User: The target is a chemotaxis phosphatase CheX-like domain-containing protein from Balneolaceae.

Target sequence: MSTTYSDKIHQIAVNTFEITCYMFPLEEWELEDGDSLDKPDGTSRSVVHFDGAAKGGMVIDASGHLIEAIAANMLGVDAASKEEKEGALCEIANIICGNTVPLFAKDNNICYIRPPRMASKDEDLESTFKNMRHEKLQVLLDEGVADISIYYDPEEAS

Starting minibinder: MKEKVKKAVKKVKDFLEKNKKRFEKEGKEEVYEKGMKMVEFAEQGNAPVPKARLLLSLVDMIEKKMDFGEELDKLYNEVDKLYQEYKQ

Computed backbone of the complex, before any changes:
Amino acid sequence: MSTTYSDKIHQIAVNTFEITCYMFPLEEWELEDGDSLDKPDGTSRSVVHFDGAAKGGMVIDASGHLIEAIAANMLGVDAASKEEKEGALCEIANIICGNTVPLFAKDNNICYIRPPRMASKDEDLESTFKNMRHEKLQVLLDEGVADISIYYDPEEAS
Amino acid sequence: MKEKVKKAVKKVKDFLEKNKKRFEKEGKEEVYEKGMKMVEFAEQGNAPVPKARLLLSLVDMIEKKMDFGEELDKLYNEVDKLYQEYKQ
Repeated sequence: MSTTYSDKIHQIAVNTFEITCYMFPLEEWELEDGDSLDKPDGTSRSVVHFDGAAKGGMVIDASGHLIEAIAANMLGVDAASKEEKEGALCEIANIICGNTVPLFAKDNNICYIRPPRMASKDEDLESTFKNMRHEKLQVLLDEGVADISIYYDPEEAS
Repeated sequence: MKEKVKKAVKKVKDFLEKNKKRFEKEGKEEVYEKGMKMVEFAEQGNAPVPKARLLLSLVDMIEKKMDFGEELDKLYNEVDKLYQEYKQ
């Protein structure tokens, strides 16, 4: 079994939601049988690329209700504009990715993340991250679901 | 307005601490510990809307896992009323 990062990334994401947004993800013991891990329609996607000690990217898909809650809490407002919601999703992705990439660092080599961006609906992320390792995890909140994918070059993991 | 939120945070904290042994007796230590962590975050921030929303989520979590009867219902209603006031 190669190295897996999903549990550590999940903890980083949970901590980010708590500290940055005052949002506390649901624990497994809080889930009810009827709860679905599938996302409702209407998700938005942000991408953060990185290179240096490792090359790859992090992709976050979040439901519209979740993005609205994130933005409202970060900005201290009741309702967020489209631009504010997109900015909030990108900021969360930036923070989570920025705290994740040190897991790939070795000795004198660090990773550099690029500014976060919203992915277009036509963007082929599978092609962009072809031949990279892929790990996926979910963060469940009362407001919605965030899917987090990490893609990275297999050689850097060792 | 800030004073109302601070009082609500304290009431929820006092409720948790008052009932700590009951959470333990019913095997709900996880609910107690998460609730105390949420209260600690609510004590630190300055923004009343996020705090009120956090308190409402906290009380709702407790209500879903344990039955405290009218005491918890009153607390939920107080926090919800506060959230609605700040929301406008």

Advisor: All structures and binding outcomes here are computed predictions, not measurements.

User: The first trial is K34L+F41V in the binder. What happens?

Advisor: K34 hydrogen-bonds to the target's P25 backbone, lies against its W29 and forms a salt bridge with its E30. F41 rests on target E18, I19 and F24. Predicted affinity falls sharply, and no reliable pose emerges. Leucine cannot make lysine's polar contacts and valine covers less than phenylalanine, so either could be responsible. The start remains the working design.

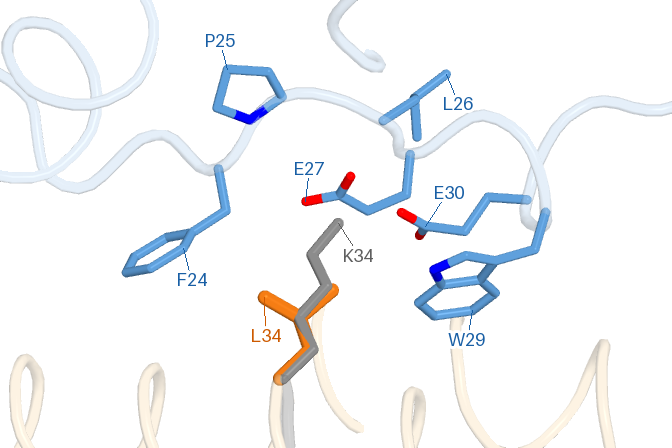
K34L overlaid on the earlier pose, with the old side chain gray, the new one orange and target residues, including P25, W29 and E30, blue. Only one of the repeated predictions is pictured each time, with dashes for its possible hydrogen bonds; the text follows the consensus of the predictions, so the two can differ.

User: What about V31L+M38A?

Advisor: V31 touches target W29, and M38 touches target F24. The variant ranks far lower, with no dependable placement. Alanine may leave a hollow beside F24, or leucine may crowd W29.

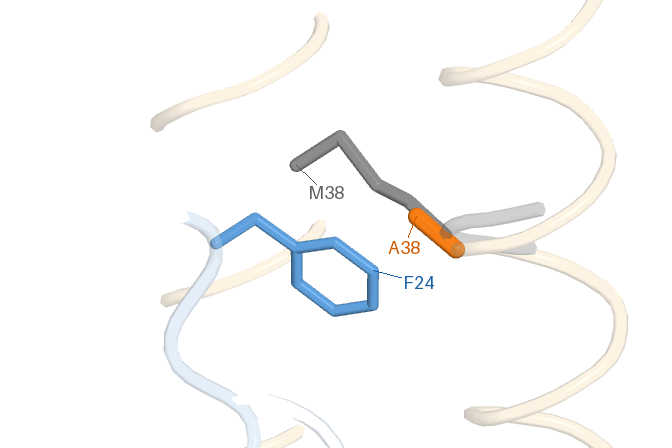
M38A beside target F24, overlaid on the earlier pose.

User: And L54F+K87H?

Advisor: L54, on helix 3, sits against target Y22 and F24, while K87, on helix 4, grazes target D78. This pair comes out behind in the prediction. Its pose is uncertain, though a rigid ring may fit poorly between the two target aromatics.

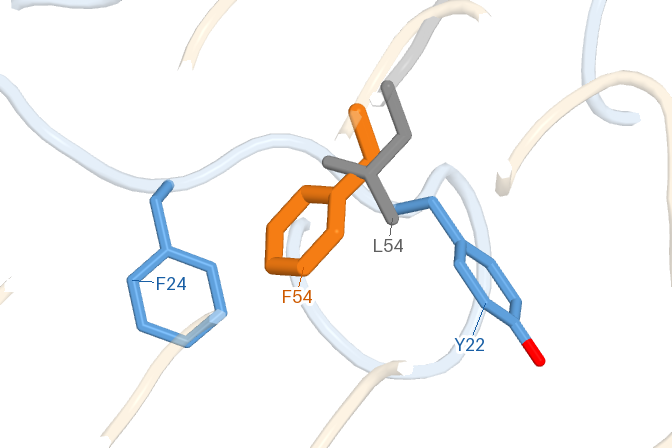
L54F with target Y22 and F24.

User: How does S57F+Y86K fare?

Advisor: S57 has only a marginal contact with target D142, as does Y86 with target D78. The variant is expected to be a much weaker binder. There is no trustworthy pose to explain why, but phenylalanine seems a poor partner for an acidic loop.

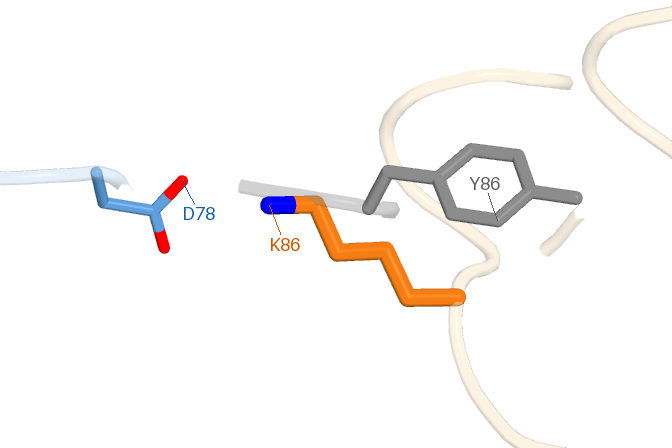
Y86K near target D78, overlaid on the earlier pose.

User: What does S57K+K65Q do?

Advisor: S57 just reaches target D142. K65 lies against target W29 and E30 and hydrogen-bonds to the W29 backbone. Predicted affinity rises, and this becomes the working design. K57 forms salt bridges with target D142 and E143, while Q65 retains only the packing against W29. Pairing a positive charge with that acidic loop probably helps, though neither swap is tested alone.

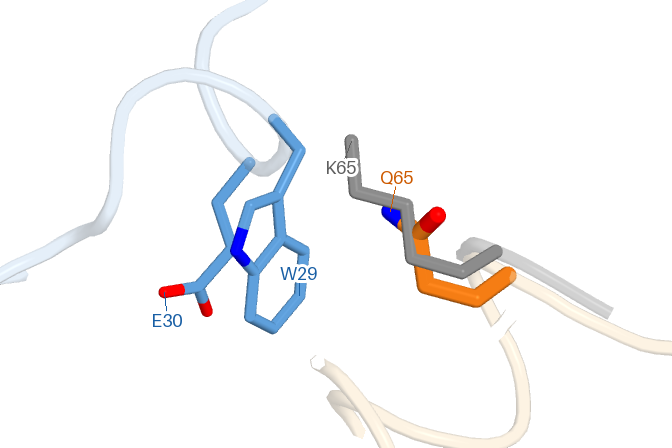
K65Q with target W29 and E30.

User: How about K34L+K87R?

Advisor: K34 engages target P25, W29 and E30, and K87 now rests against target D78. The variant ranks far below the working design and cannot be placed reliably. Since arginine preserves the charge at 87, the loss of K34's polar contacts is the likelier cause.

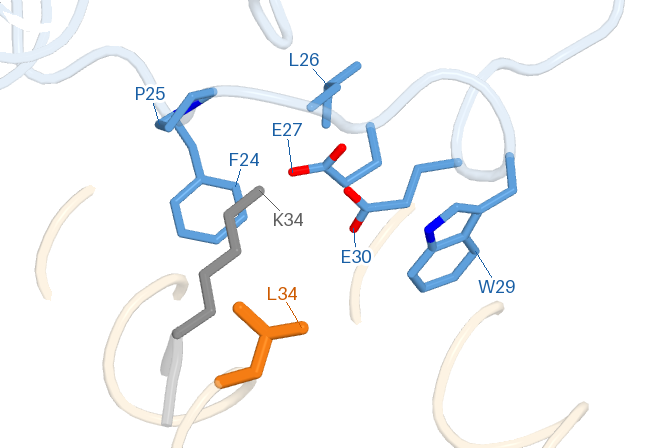
K34L with target P25, W29 and E30.

User: What happens with K51V+R53Y?

Advisor: K51 skims target Y22, and in the working design R53 forms a salt bridge with target E143. The pair comes out ahead in the prediction and is carried forward. V51 packs against Y22, while Y53 touches target N73 and hydrogen-bonds to E143. These gains apparently outweigh losing K57's bridge to E143 and K34's packing against target E30. A small nonpolar side chain may suit the Y22 ring better than lysine does.

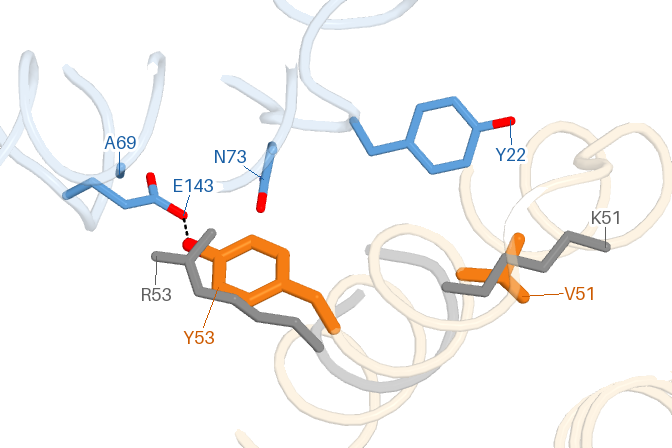
K51V+R53Y with target Y22, N73 and E143.

User: And K34Y+G45L?

Advisor: K34 still bonds to the target's P25 backbone and E30, while G45, in a binder loop, brushes target Y22. Predicted affinity falls steeply. The binder adopts a different pose, with Y34 hydrogen-bonding to the target's C90 backbone and touching its N94, P115 and P116, and L45 against its M74 and L75. The original pose may not accommodate one or both larger side chains.

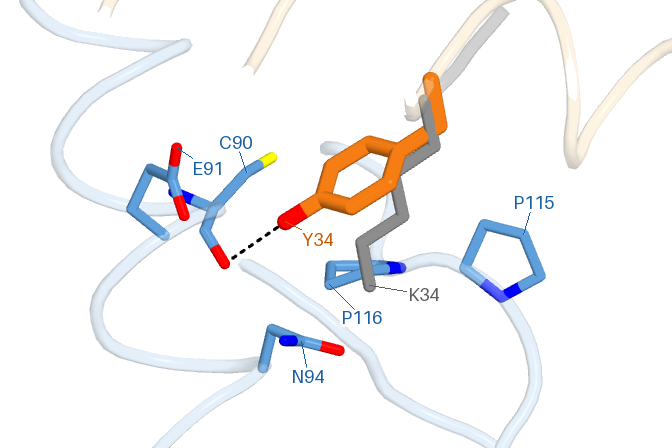
K34Y near target C90, N94, P115 and P116, with the old binder overlaid on the new pose.

User: Where does K34H+K57R land?

Advisor: K34 contacts target P25, W29 and E30, and K57 pairs with target D142. The variant ranks lower. H34 touches target E27 and W29 but makes neither of lysine's polar bonds. R57 switches to target E30, and binder Y53 adds a contact with target M23. Histidine, shorter and mostly neutral, probably cannot stand in for lysine, though leaving D142 may also cost something.

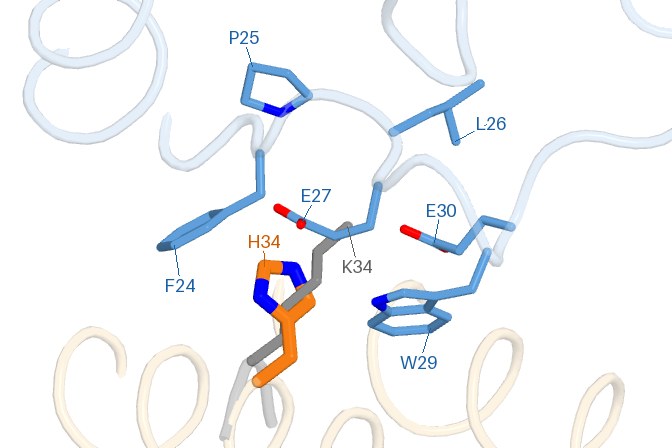
K34H with target P25, E27, W29 and E30.

User: What about M38K+F41E?

Advisor: Both old residues cover target F24, and F41 also meets target E18 and I19. This is expected to be a far weaker binder, and its pose is unresolved. Burying charges against a nonpolar patch is likely costly, and target E18 may repel the new glutamate.

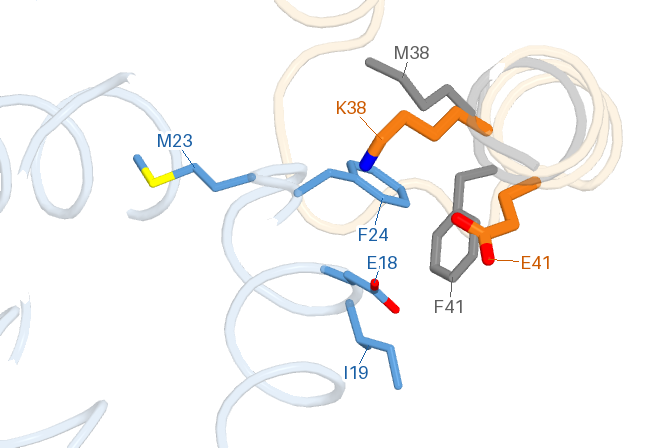
M38K+F41E near target E18, I19 and F24, overlaid on the earlier pose.

User: How does K34Y+F41I compare?

Advisor: K34 holds the target's P25, W29 and E30, and F41 lies over its E18, I19 and F24. The variant comes out far behind in the prediction, without a settled pose. Isoleucine is nonpolar but lacks a flat ring, and tyrosine removes the charge at 34, so both are plausible causes.

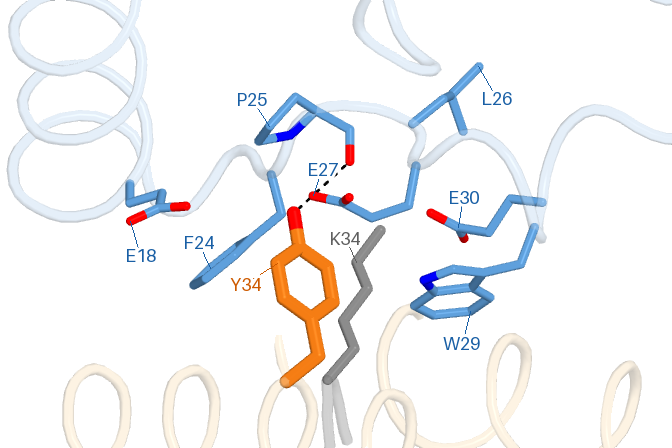
K34Y with target P25, W29 and E30.

User: And E30W+K34M?

Advisor: The binder's E30 touches and hydrogen-bonds to target W29, while K34 bonds to the target's P25 and E30. Predicted affinity drops a long way, and no clear pose is found. Methionine has much of lysine's reach but no charged tip, and this pair probably sacrifices polar contacts at both positions.

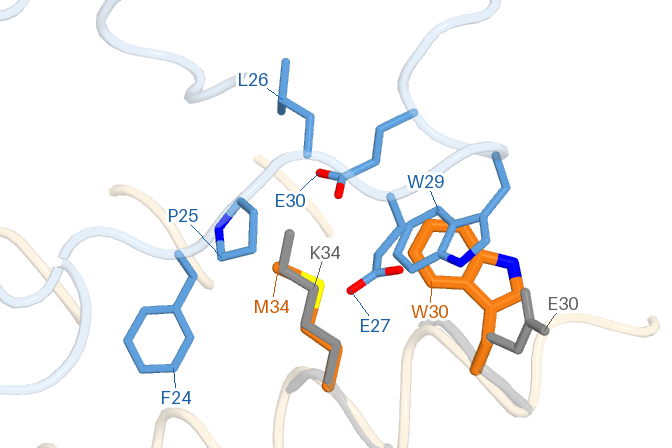
E30W+K34M near target P25, W29 and E30, overlaid on the earlier pose.

User: What does E30K+K34L give?

Advisor: These same binder positions both lie against target W29, with K34 supplying the salt bridge to target E30. The variant ranks much lower, and its placement is uncertain. A lysine one helical turn away apparently cannot make up for what the two swaps remove.

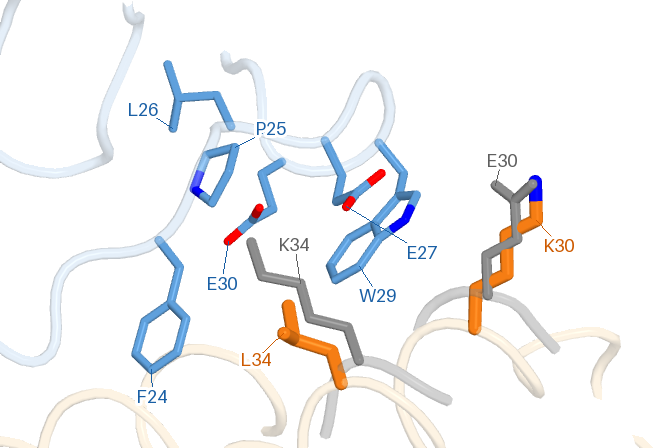
E30K+K34L with target P25, W29 and E30.

User: How about E30I+M38I?

Advisor: Binder E30 hydrogen-bonds to target W29, and M38 leans on target F24. The result is expected to be a much weaker binder. Both isoleucines still touch those rings, but the hydrogen bond disappears, as does Y53's contact with target N73. New packing by K34 on target E30 and F41 on target Y22 does not compensate. The missing bond or isoleucine's branched shape may be responsible.

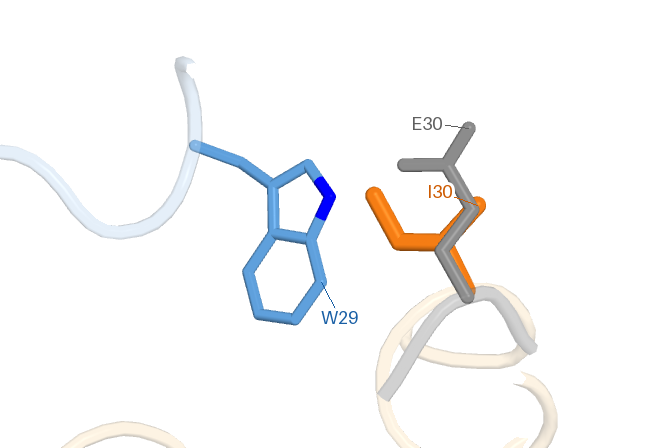
E30I with target W29.

User: What happens with V49L+Y53R?

Advisor: V49 has no consistent target contact, while Y53 touches target N73 and hydrogen-bonds to target E143. The variant ranks higher and becomes the working design. L49 reaches target V77 and D78, and the restored R53 hydrogen-bonds to N73 and the V77 backbone. Binder P50 shifts from target Y22 to G76, and K57 regains its bridge to E143. The two new side chains may together secure the target loop around V77.

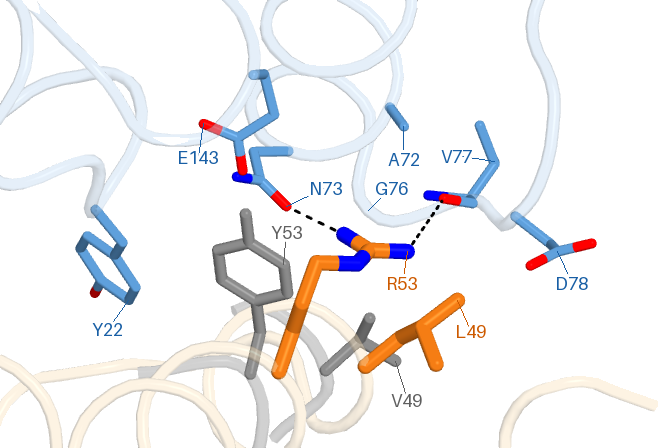
V49L+Y53R with target N73, V77, D78 and E143.

User: And K34R+L54I?

Advisor: K34 contacts target P25, W29 and E30, and L54 sits against target Y22 and F24. Predicted affinity falls sharply. Yet R34 keeps those partners, adding a hydrogen bond to the target's F24 backbone and a salt bridge to its E27, and I54 still meets both rings. Binder K37 loses target F24, and P50 trades target N73 for Y22. The contacts do not explain so large a drop.

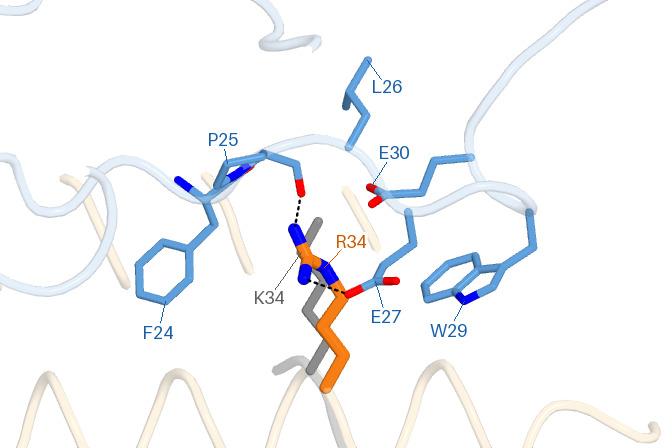
K34R with target F24, P25, E27, W29 and E30.

User: How does M61F+K87M fare?

Advisor: M61 lies against target W29 and E30, and K87 against target D78. This pair comes out far behind in the prediction. Both new residues keep those neighbours and P50 regains target Y22, but K34 loses its packing on W29, Q65 its recovered bond to the W29 backbone, and K57 its bridge to target D142. The ring may disturb nearby side chains, and removing a positive charge near D78 could contribute.

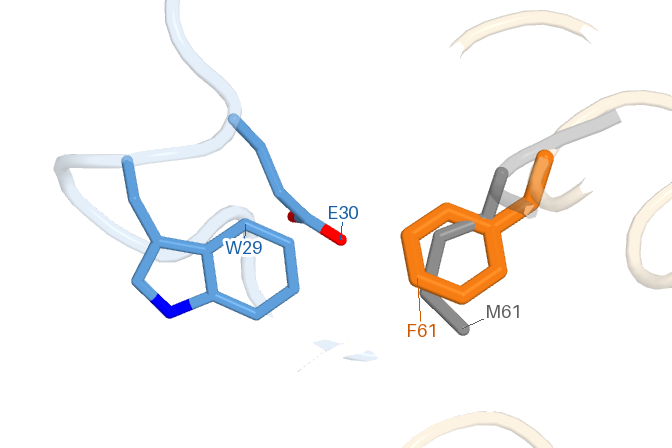
M61F with target W29 and E30.

User: What about L49S+Y83F?

Advisor: L49 rests on target V77 and D78, while Y83 only grazes D78. The variant ranks far lower. Neither new residue holds a target contact, P50 loses target N73 and G76, and R53 loses its bond to the V77 backbone. Serine is probably too small and polar to support this edge of the interface, though Y83F may share the blame.

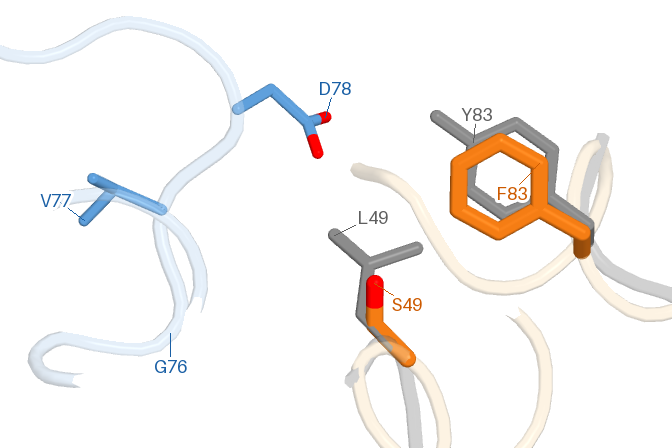
L49S+Y83F with target G76, V77 and D78.

User: Which design ranks highest overall, and what does this target want?

Advisor: The working design, which differs from the start by V49L+K51V+S57K+K65Q, ranks highest and is expected to be a much stronger binder than the start.

Final sequence: MKEKVKKAVKKVKDFLEKNKKRFEKEGKEEVYEKGMKMVEFAEQGNAPLPVARLLLKLVDMIEKQMDFGEELDKLYNEVDKLYQEYKQ

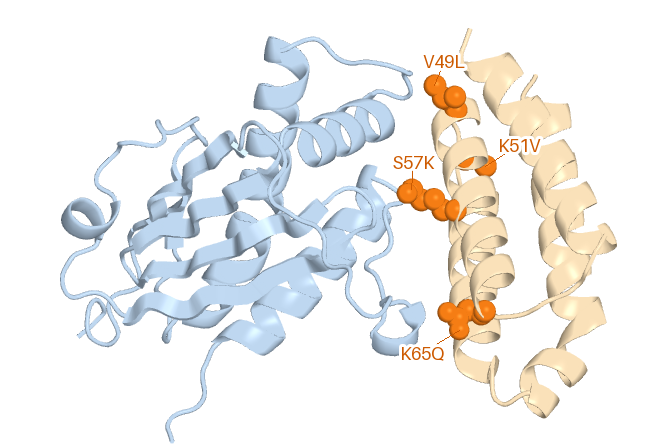
The final complex, with the target pale blue, the binder pale orange and side chains that differ from the start as orange spheres.

Every trial pairs two swaps, so preferences at single positions are inferences. On binder helix 2, the predictions favor glutamate at 30 to hydrogen-bond with target W29, valine at 31 beside that ring, and lysine at 34 to link the target's P25 backbone and E30. They favor nonpolar M38 and F41 over target F24. Binder K37 pairs with target E18 but is never varied.

On helix 3, they favor leucine at 49 and arginine at 53 for the target's N73 to D78 stretch, compact nonpolar V51 and L54 against its Y22, and lysine at 57 facing its D142 and E143. Flexible M61 and polar Q65 complete the cover of target W29.

The predictions argue against replacing binder K34, even with arginine, since every variant lacking it ranks lower. They also disfavor charged, smaller or beta-branched side chains at 38 and 41, serine at 49, isoleucine at 54, and added aromatic bulk at 54, 57 or 61.